The target is a DUF1450 domain-containing protein from Effusibacillus, with this sequence: MAIRIEVCQTNLAKHASTAKVFDRLQSEFPNMEFNIEYIEMKCGGICGICKNTPYALVSKKFITGISADNFYENLKKYLLGLLAENPVPR

The starting design is an 87-residue minibinder: SSSSFADLSKEEKLEIIGDMAEQFHDNIKEAIEKGELGEEHKEVVDDLKELIKYVRKGEWSKEVKKLAKKVEKDLKDIGVDVEIEAS

This is the structural model for those sequences.
Amino acid sequence: MAIRIEVCQTNLAKHASTAKVFDRLQSEFPNMEFNIEYIEMKCGGICGICKNTPYALVSKKFITGISADNFYENLKKYLLGLLAENPVPR
Amino acid sequence: SSSSFADLSKEEKLEIIGDMAEQFHDNIKEAIEKGELGEEHKEVVDDLKELIKYVRKGEWSKEVKKLAKKVEKDLKDIGVDVEIEAS
Repeated sequence: MAIRIEVCQTNLAKHASTAKVFDRLQSEFPNMEFNIEYIEMKCGGICGICKNTPYALVSKKFITGISADNFYENLKKYLLGLLAENPVPR
Repeated sequence: SSSSFADLSKEEKLEIIGDMAEQFHDNIKEAIEKGELGEEHKEVVDDLKELIKYVRKGEWSKEVKKLAKKVEKDLKDIGVDVEIEAS
């Protein structure tokens, strides 16, 4: 099952530590296929959130955090929740 | 792809604000419990909980806007600089 992750190129450029987050994710979940799309977003009314905190859309869920570490923790927590609902066959 | 934030409806903006507020609420609450943030920041945890309640109901009244501005200020005090707006 492929997990779609949408990443704003501008947000990623401003939060360079978040690039490591996706490498960590792929390393920690080697059996999961990620479709990572890098897109250019206009922040219509939420630019303050997008500008100053790391974020990604994971299957349409807005994932963010108060820091890069919290962003990774929130992303991982969400993915583990998805796996609990749709376990990967062994 | 049509996933751009530029075309978000008010309802979609409120959903994003709710998602953010829940994640910030949990992150900050845990940081206080671990002693990583001081207990003087408990107020933002309570304000985030209240903000979540209103935005999950789809409410963006004058009162909710005031609460959002208070949350912005309190988050800035802990180094989290965000603008919370659904208009």

The binder's first strand runs along target residues K42 to G44, with binder F5 lying against target M41, C43, I46, C50, Y55 and F62. Its first helix lays I16, D19, M20, Q23, F24, N27 and I28 across a surface that includes target I46, I49, K61, F62 and T64 to I66. A loop near the binder's end, V80 to E83, reaches target G48, I49, N52 and I66.

All structures here, and every gain, loss or tie in binding, are computed estimates rather than measurements. Each design is compared with the template, the best design up to that point.

Does binding rise after N27Y, in the binder's first helix?

Result: Yes, it is predicted to rise. Binder N27 rests on target I66 and N70 and hydrogen-bonds to N74. Tyrosine keeps the first two contacts and gives up the bond, while binder M20 loses touch with target F62. A broad ring may cover I66 better than a small amide does. N27Y enters the template.

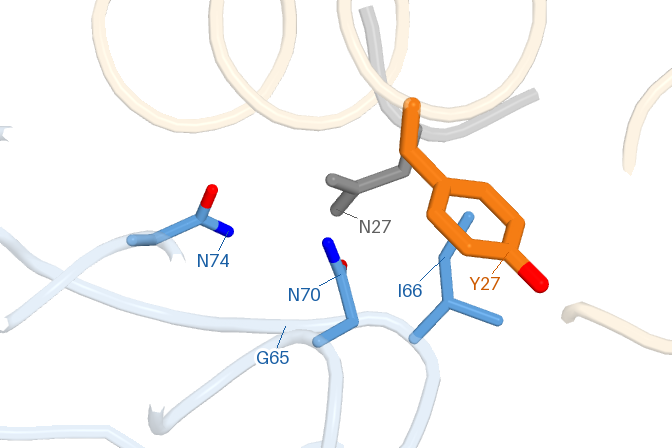
N27Y beside target G65, I66, N70 and N74, with the old side chain gray, the new one orange and target residues blue. Here and below, any dashes link polar atoms that lie close in one sampled model; the text goes by what most predictions agree on, which may be fewer bonds.

What is the expected outcome of F5Y, in the first strand, together with Y27K?

Result: Binding is likely impaired. In the template's model, binder F5 rests only on target G45, and Y5 moves to I46. Binder K27 still meets target I66 and N70 and adds a salt bridge to E73, but binder E30 now sits near that same negative charge and binder I28 leaves I66. Either swap could be responsible, and both are dropped.

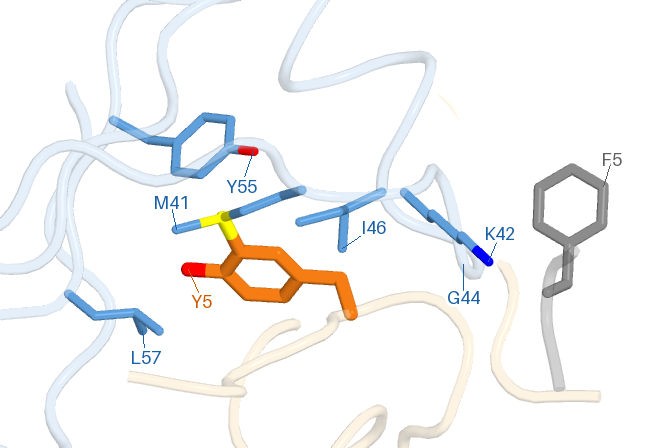
F5Y near target M41, K42, G44, I46, Y55 and L57, with the old binder laid onto the new pose.

Is F5R with D7E, in the loop after that strand, deleterious to binding?

Result: No, the pair is predicted to be neutral. Binder residue 5 trades its contact with target G45 for glancing ones with M41, K42 and C43, and residue 7 only grazes the target as either acid. Neither seems to contribute much in this pose. The template stays as it is.

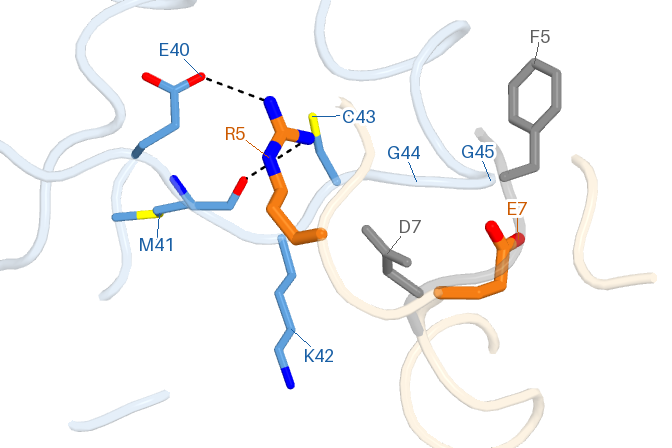
F5R and D7E along target E40 to G45, with the old binder laid onto the new pose.

If D7F and L8N go into that loop, what happens to binding?

Result: Predicted binding increases, and the pose shifts. Binder D7 only brushes target G44, whereas F7 settles against M41, C43, I46, Y55 and L57 and forms a backbone hydrogen bond with G45. Binder residue 8 gives up its contacts with target G44 and I46. A phenyl ring plausibly suits this largely hydrophobic patch, though the swaps are not separated here. Both are carried forward.

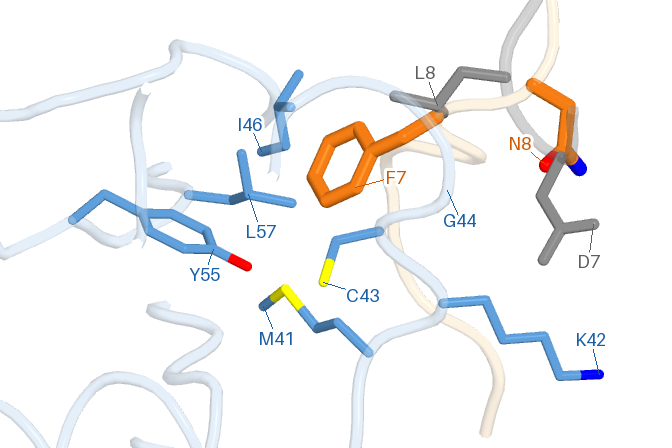
D7F and L8N near target M41, C43, G44, I46, Y55 and L57, with the old binder laid onto the new pose.

How would V82A, in the binder's last loop, change the interaction?

Result: It is expected to weaken it. Binder V82 leans on target I49, while alanine makes no lasting contact, and binder E83 loses its backbone hydrogen bond with target G48. Valine's branched side chain probably holds this loop in place, and the template keeps it.

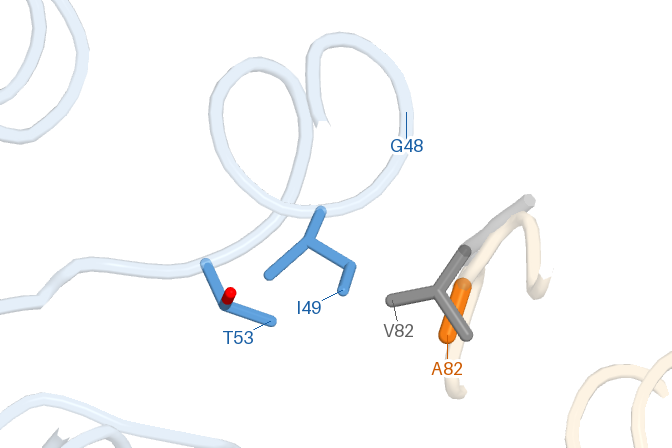
V82A beside target G48, I49 and T53.

Does binding rise after A6R, in the first strand?

Result: Yes, the prediction is a rise. In the template, binder A6 has no stable contact. Arginine forms a salt bridge with target E6, lies along M41 and makes backbone hydrogen bonds with K42 and G44. Binder N8 gains a bond to the backbone of target G44, though binder F24 leaves target T64. The long, positive side chain appears to secure the strand pairing. A6R joins the template.

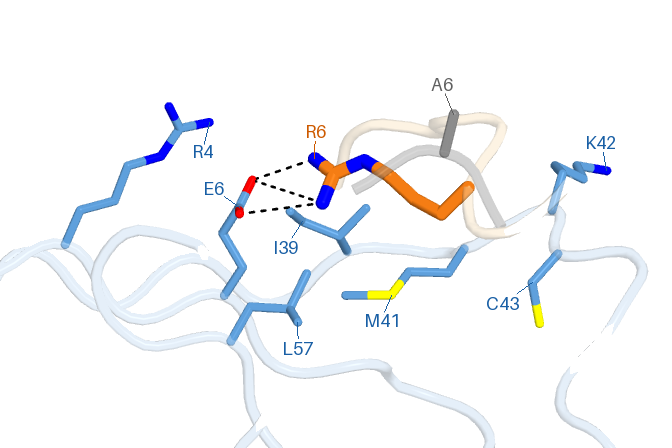
A6R among target R4, E6, I39, M41, K42, C43 and L57.

What is the expected outcome of S2A, near the start of that strand?

Result: Binding is likely comparable. Binder S2 skims target I39 and E40, and alanine skims only E40, so there seems little to lose. A salt bridge appears between binder E83 and target K51 without evident benefit. The swap is not kept.

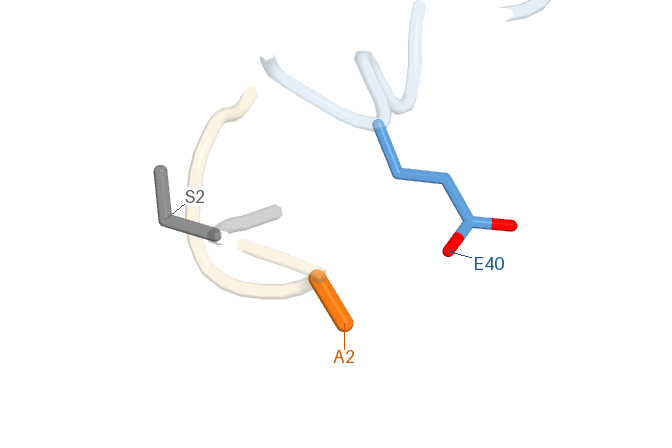
S2A near target E40, with the old binder laid onto the new pose.

Is D19Q, in the first helix, deleterious to binding?

Result: Yes, it is predicted to be deleterious. Like aspartate, glutamine touches target K61 and F62 and bonds to the F62 backbone, but it cannot form the salt bridge to K61. Binder E22 loses its bridge to that lysine too. Negative charge appears to matter here, and D19 stays.

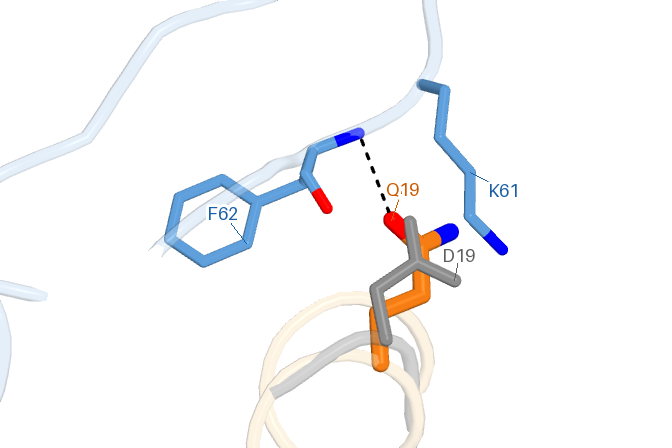
D19Q beside target K61 and F62.

If S2A is combined with E85D, in the last loop, what happens to binding?

Result: Predicted binding stays put. Binder A2 now makes a backbone hydrogen bond with target E40, and residue 85 just brushes target G45 as either acid. Both positions look peripheral, and the template is unchanged.

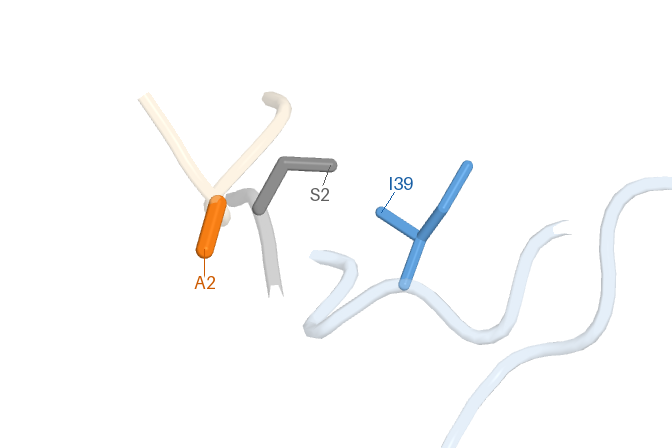
S2A near target I39.

How would S9T, in the loop before the first helix, change the interaction?

Result: It is expected to weaken it. Neither serine nor threonine holds a contact with the target. Binder F7 loses its backbone bond to target G45, while binder F24 regains target T64. The branched threonine may disturb the loop, but the contacts offer no direct explanation. S9 stays.

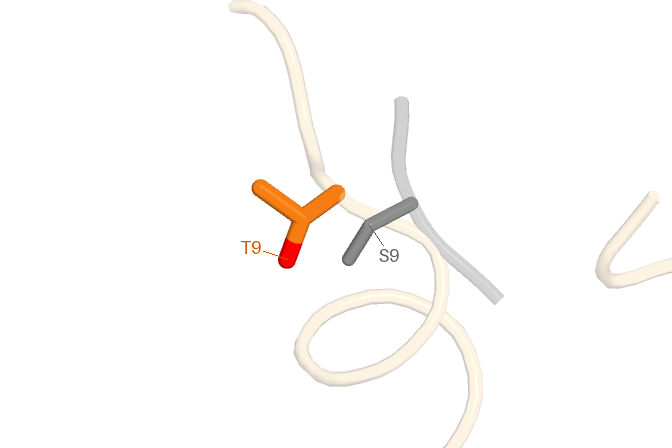
S9T, with no target residue close enough to be drawn.

Does binding rise after S1Q, at the binder's tip, together with V80F, in the last loop?

Result: No, it is predicted to fall. Binder residue 1 stays clear of the target, and F80 meets target I66 as valine does. Binder F24 loses target G65, and the bond between binder F7 and target G45 goes. The bulky ring may crowd F24, although neither swap is tried alone. Both are set aside.

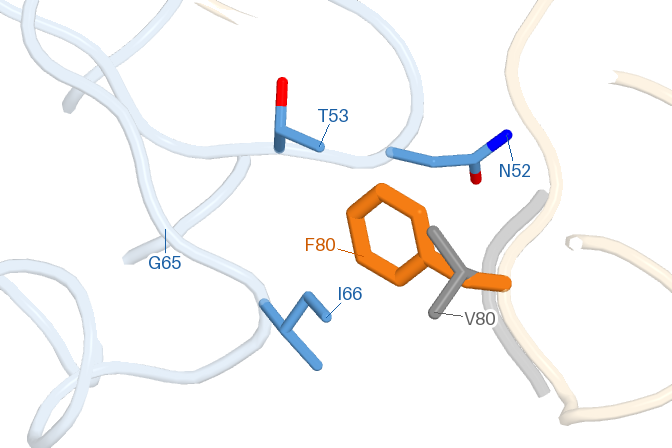
V80F near target N52, T53, G65 and I66.

What is the expected outcome of F7I, in the loop after the strand?

Result: Binding is likely impaired. Of the five target side chains that binder F7 touches, isoleucine keeps only I46. Its backbone bonds go to target K42 and G44 instead of G45, and binder N8 loses its bond to G44. Hydrophobicity alone seems insufficient without the ring's reach. F7 stays.

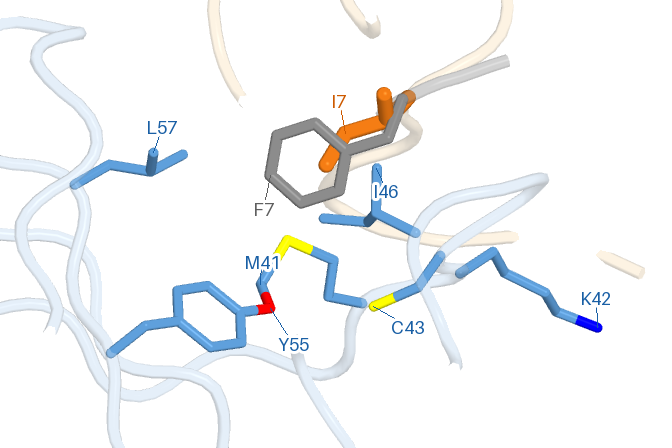
F7I against target M41, K42, C43, I46, Y55 and L57.

Is Y27H, in the first helix, deleterious to binding?

Result: No, it is predicted to be neutral. Histidine keeps the contacts with target I66 and N70 and adds a hydrogen bond to N70, so a smaller ring seems to serve. The bond between binder F7 and target G45 disappears here too, suggesting that its loss need not be costly. The template retains Y27.

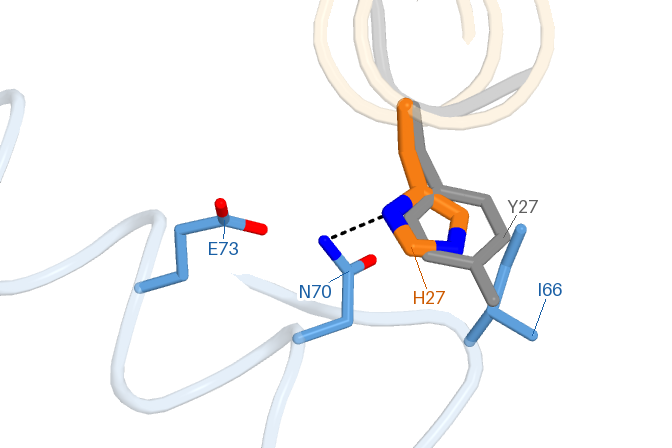
Y27H beside target I66, N70 and E73.

If F24A, in the first helix, is introduced with E85L, what happens to binding?

Result: Predicted binding decreases sharply. Binder F24 covers target G65 and I66, and alanine reaches neither. Binder residue 85 loses its faint touch on target G45, and binder E83 its backbone bond with target G48. The missing ring is the likelier cause, though the swaps are not tested separately. Neither is kept.

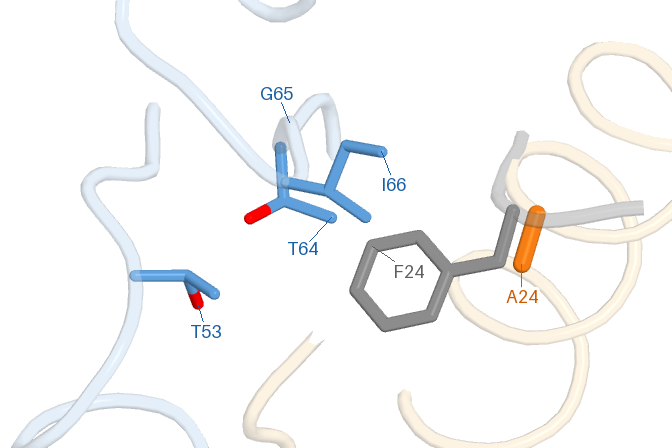
F24A near target T53, T64, G65 and I66.

How would D81P, in the last loop, change the interaction?

Result: It likely would not change it, by the prediction. Binder residue 81 bonds to target N52 through its backbone, and proline preserves that bond while also resting against N52. The acidic side chain appears dispensable, but with no gain the template keeps D81.

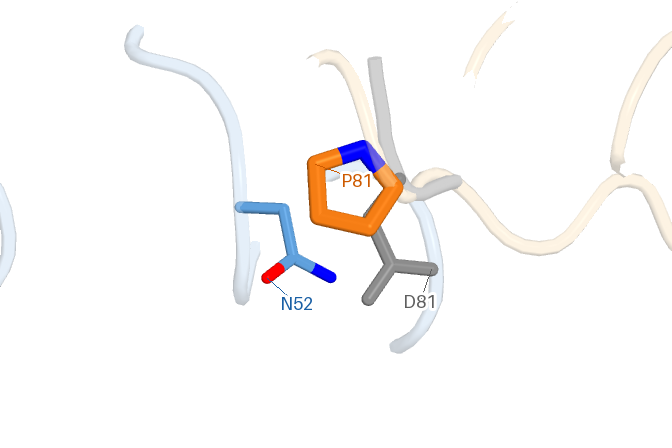
D81P beside target N52.

Does binding rise after F7N together with Q23N, in the first helix?

Result: No, it is predicted to fall steeply. Binder N7 leaves the hydrophobic patch and touches only target K42, while binder F5 and R6 gain contacts toward target I39 and E40, as if the strand has slid. The shorter binder N23 keeps its bond to the backbone of target T64 but loses F62, I63 and N74. Both swaps may contribute, and both are dropped.

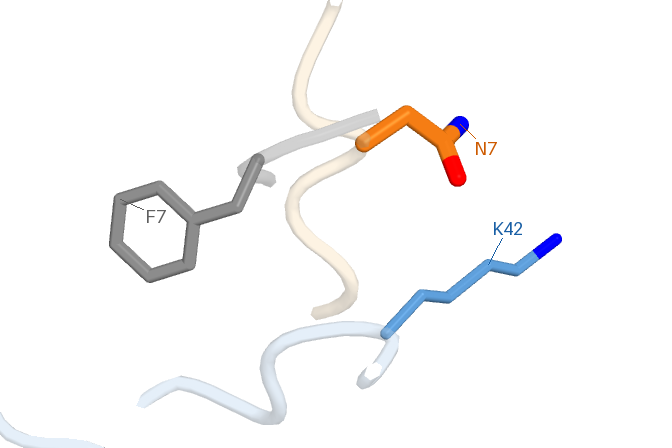
F7N near target K42, with the old binder laid onto the new pose.

What is the expected outcome of Y27L?

Result: Binding is likely impaired. Leucine still touches target I66 and N70. Binder F7 loses its bond to target G45, but that also happens with H27, so the contacts do not explain the drop. Since tyrosine and histidine both outdo leucine and tyrosine outdoes asparagine, a flat ring may fit best. Y27 stays.

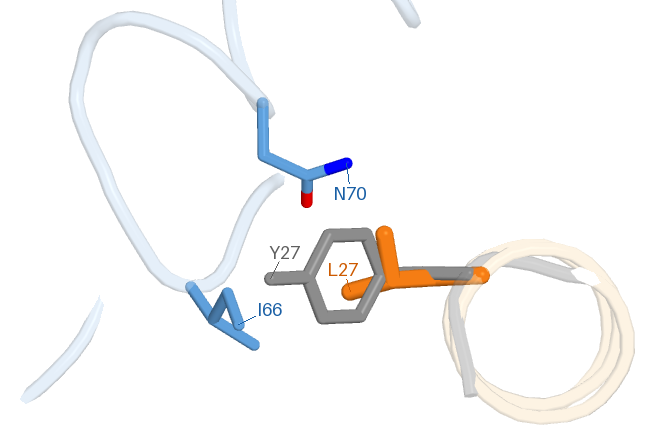
Y27L beside target I66 and N70.

Is F7Y deleterious to binding?

Result: Yes, it is predicted to be deleterious. Tyrosine keeps target I46 and L57 but loses M41, C43, Y55 and the backbone bond with G45. The added hydroxyl probably keeps the ring from seating in this mostly nonpolar site. The template retains F7.

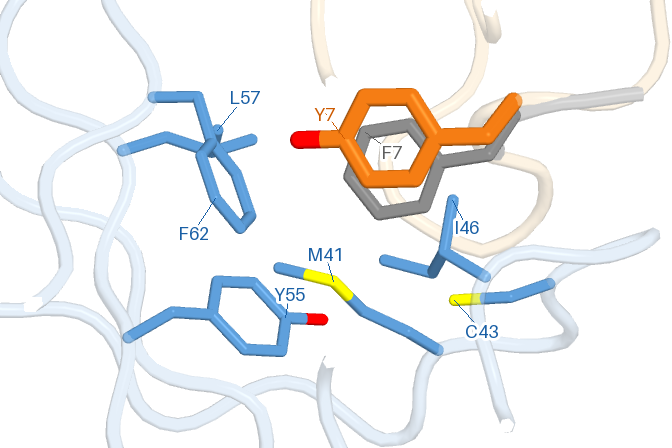
F7Y against target M41, C43, I46, Y55, L57 and F62.

The best design overall carries A6R, D7F, L8N and N27Y. It is predicted to bind far better than the starting design, with a confidently modelled interface. Its sequence is: SSSSFRFNSKEEKLEIIGDMAEQFHDYIKEAIEKGELGEEHKEVVDDLKELIKYVRKGEWSKEVKKLAKKVEKDLKDIGVDVEIEAS

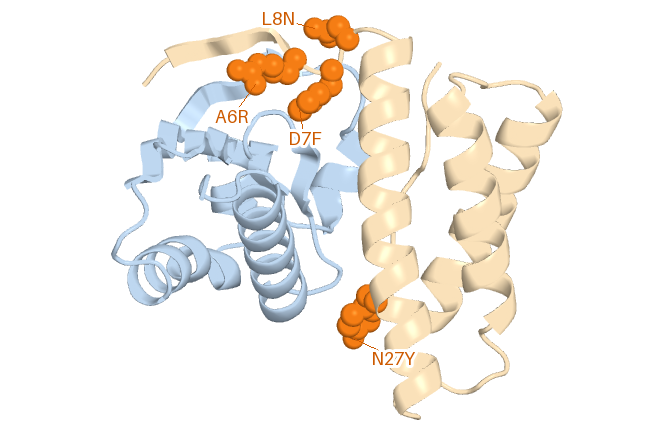
The whole final complex, with the target pale blue, the binder pale orange and the side chains that differ from the start as orange spheres.

What does this target want from a binder?

The predictions favor a strand paired with target E40 to G44, with arginine at binder position 6 reaching target E6. Next to it, they favor phenylalanine at position 7, filling the patch of target M41, C43, I46, Y55 and L57. Along the helix, they favor an acid at 19 for target K61 and a ring, tyrosine or histidine, at 27 over target I66 and N70. Valine at 82 suits target I49. A large hydrophobic residue at 24 for target G65 and I66, and glutamine at 23 for the backbone of target F62 and T64, also look useful, though that evidence comes from paired swaps.

The predictions argue against isoleucine or tyrosine at binder position 7, removing the charge at 19, leucine at 27, alanine at 82 and threonine at 9. Less certainly, they disfavor asparagine at 7, lysine at 27 and extra bulk at 80. Positions 2, 81 and 85 tolerate alanine, proline and aspartate respectively, with no predicted gain.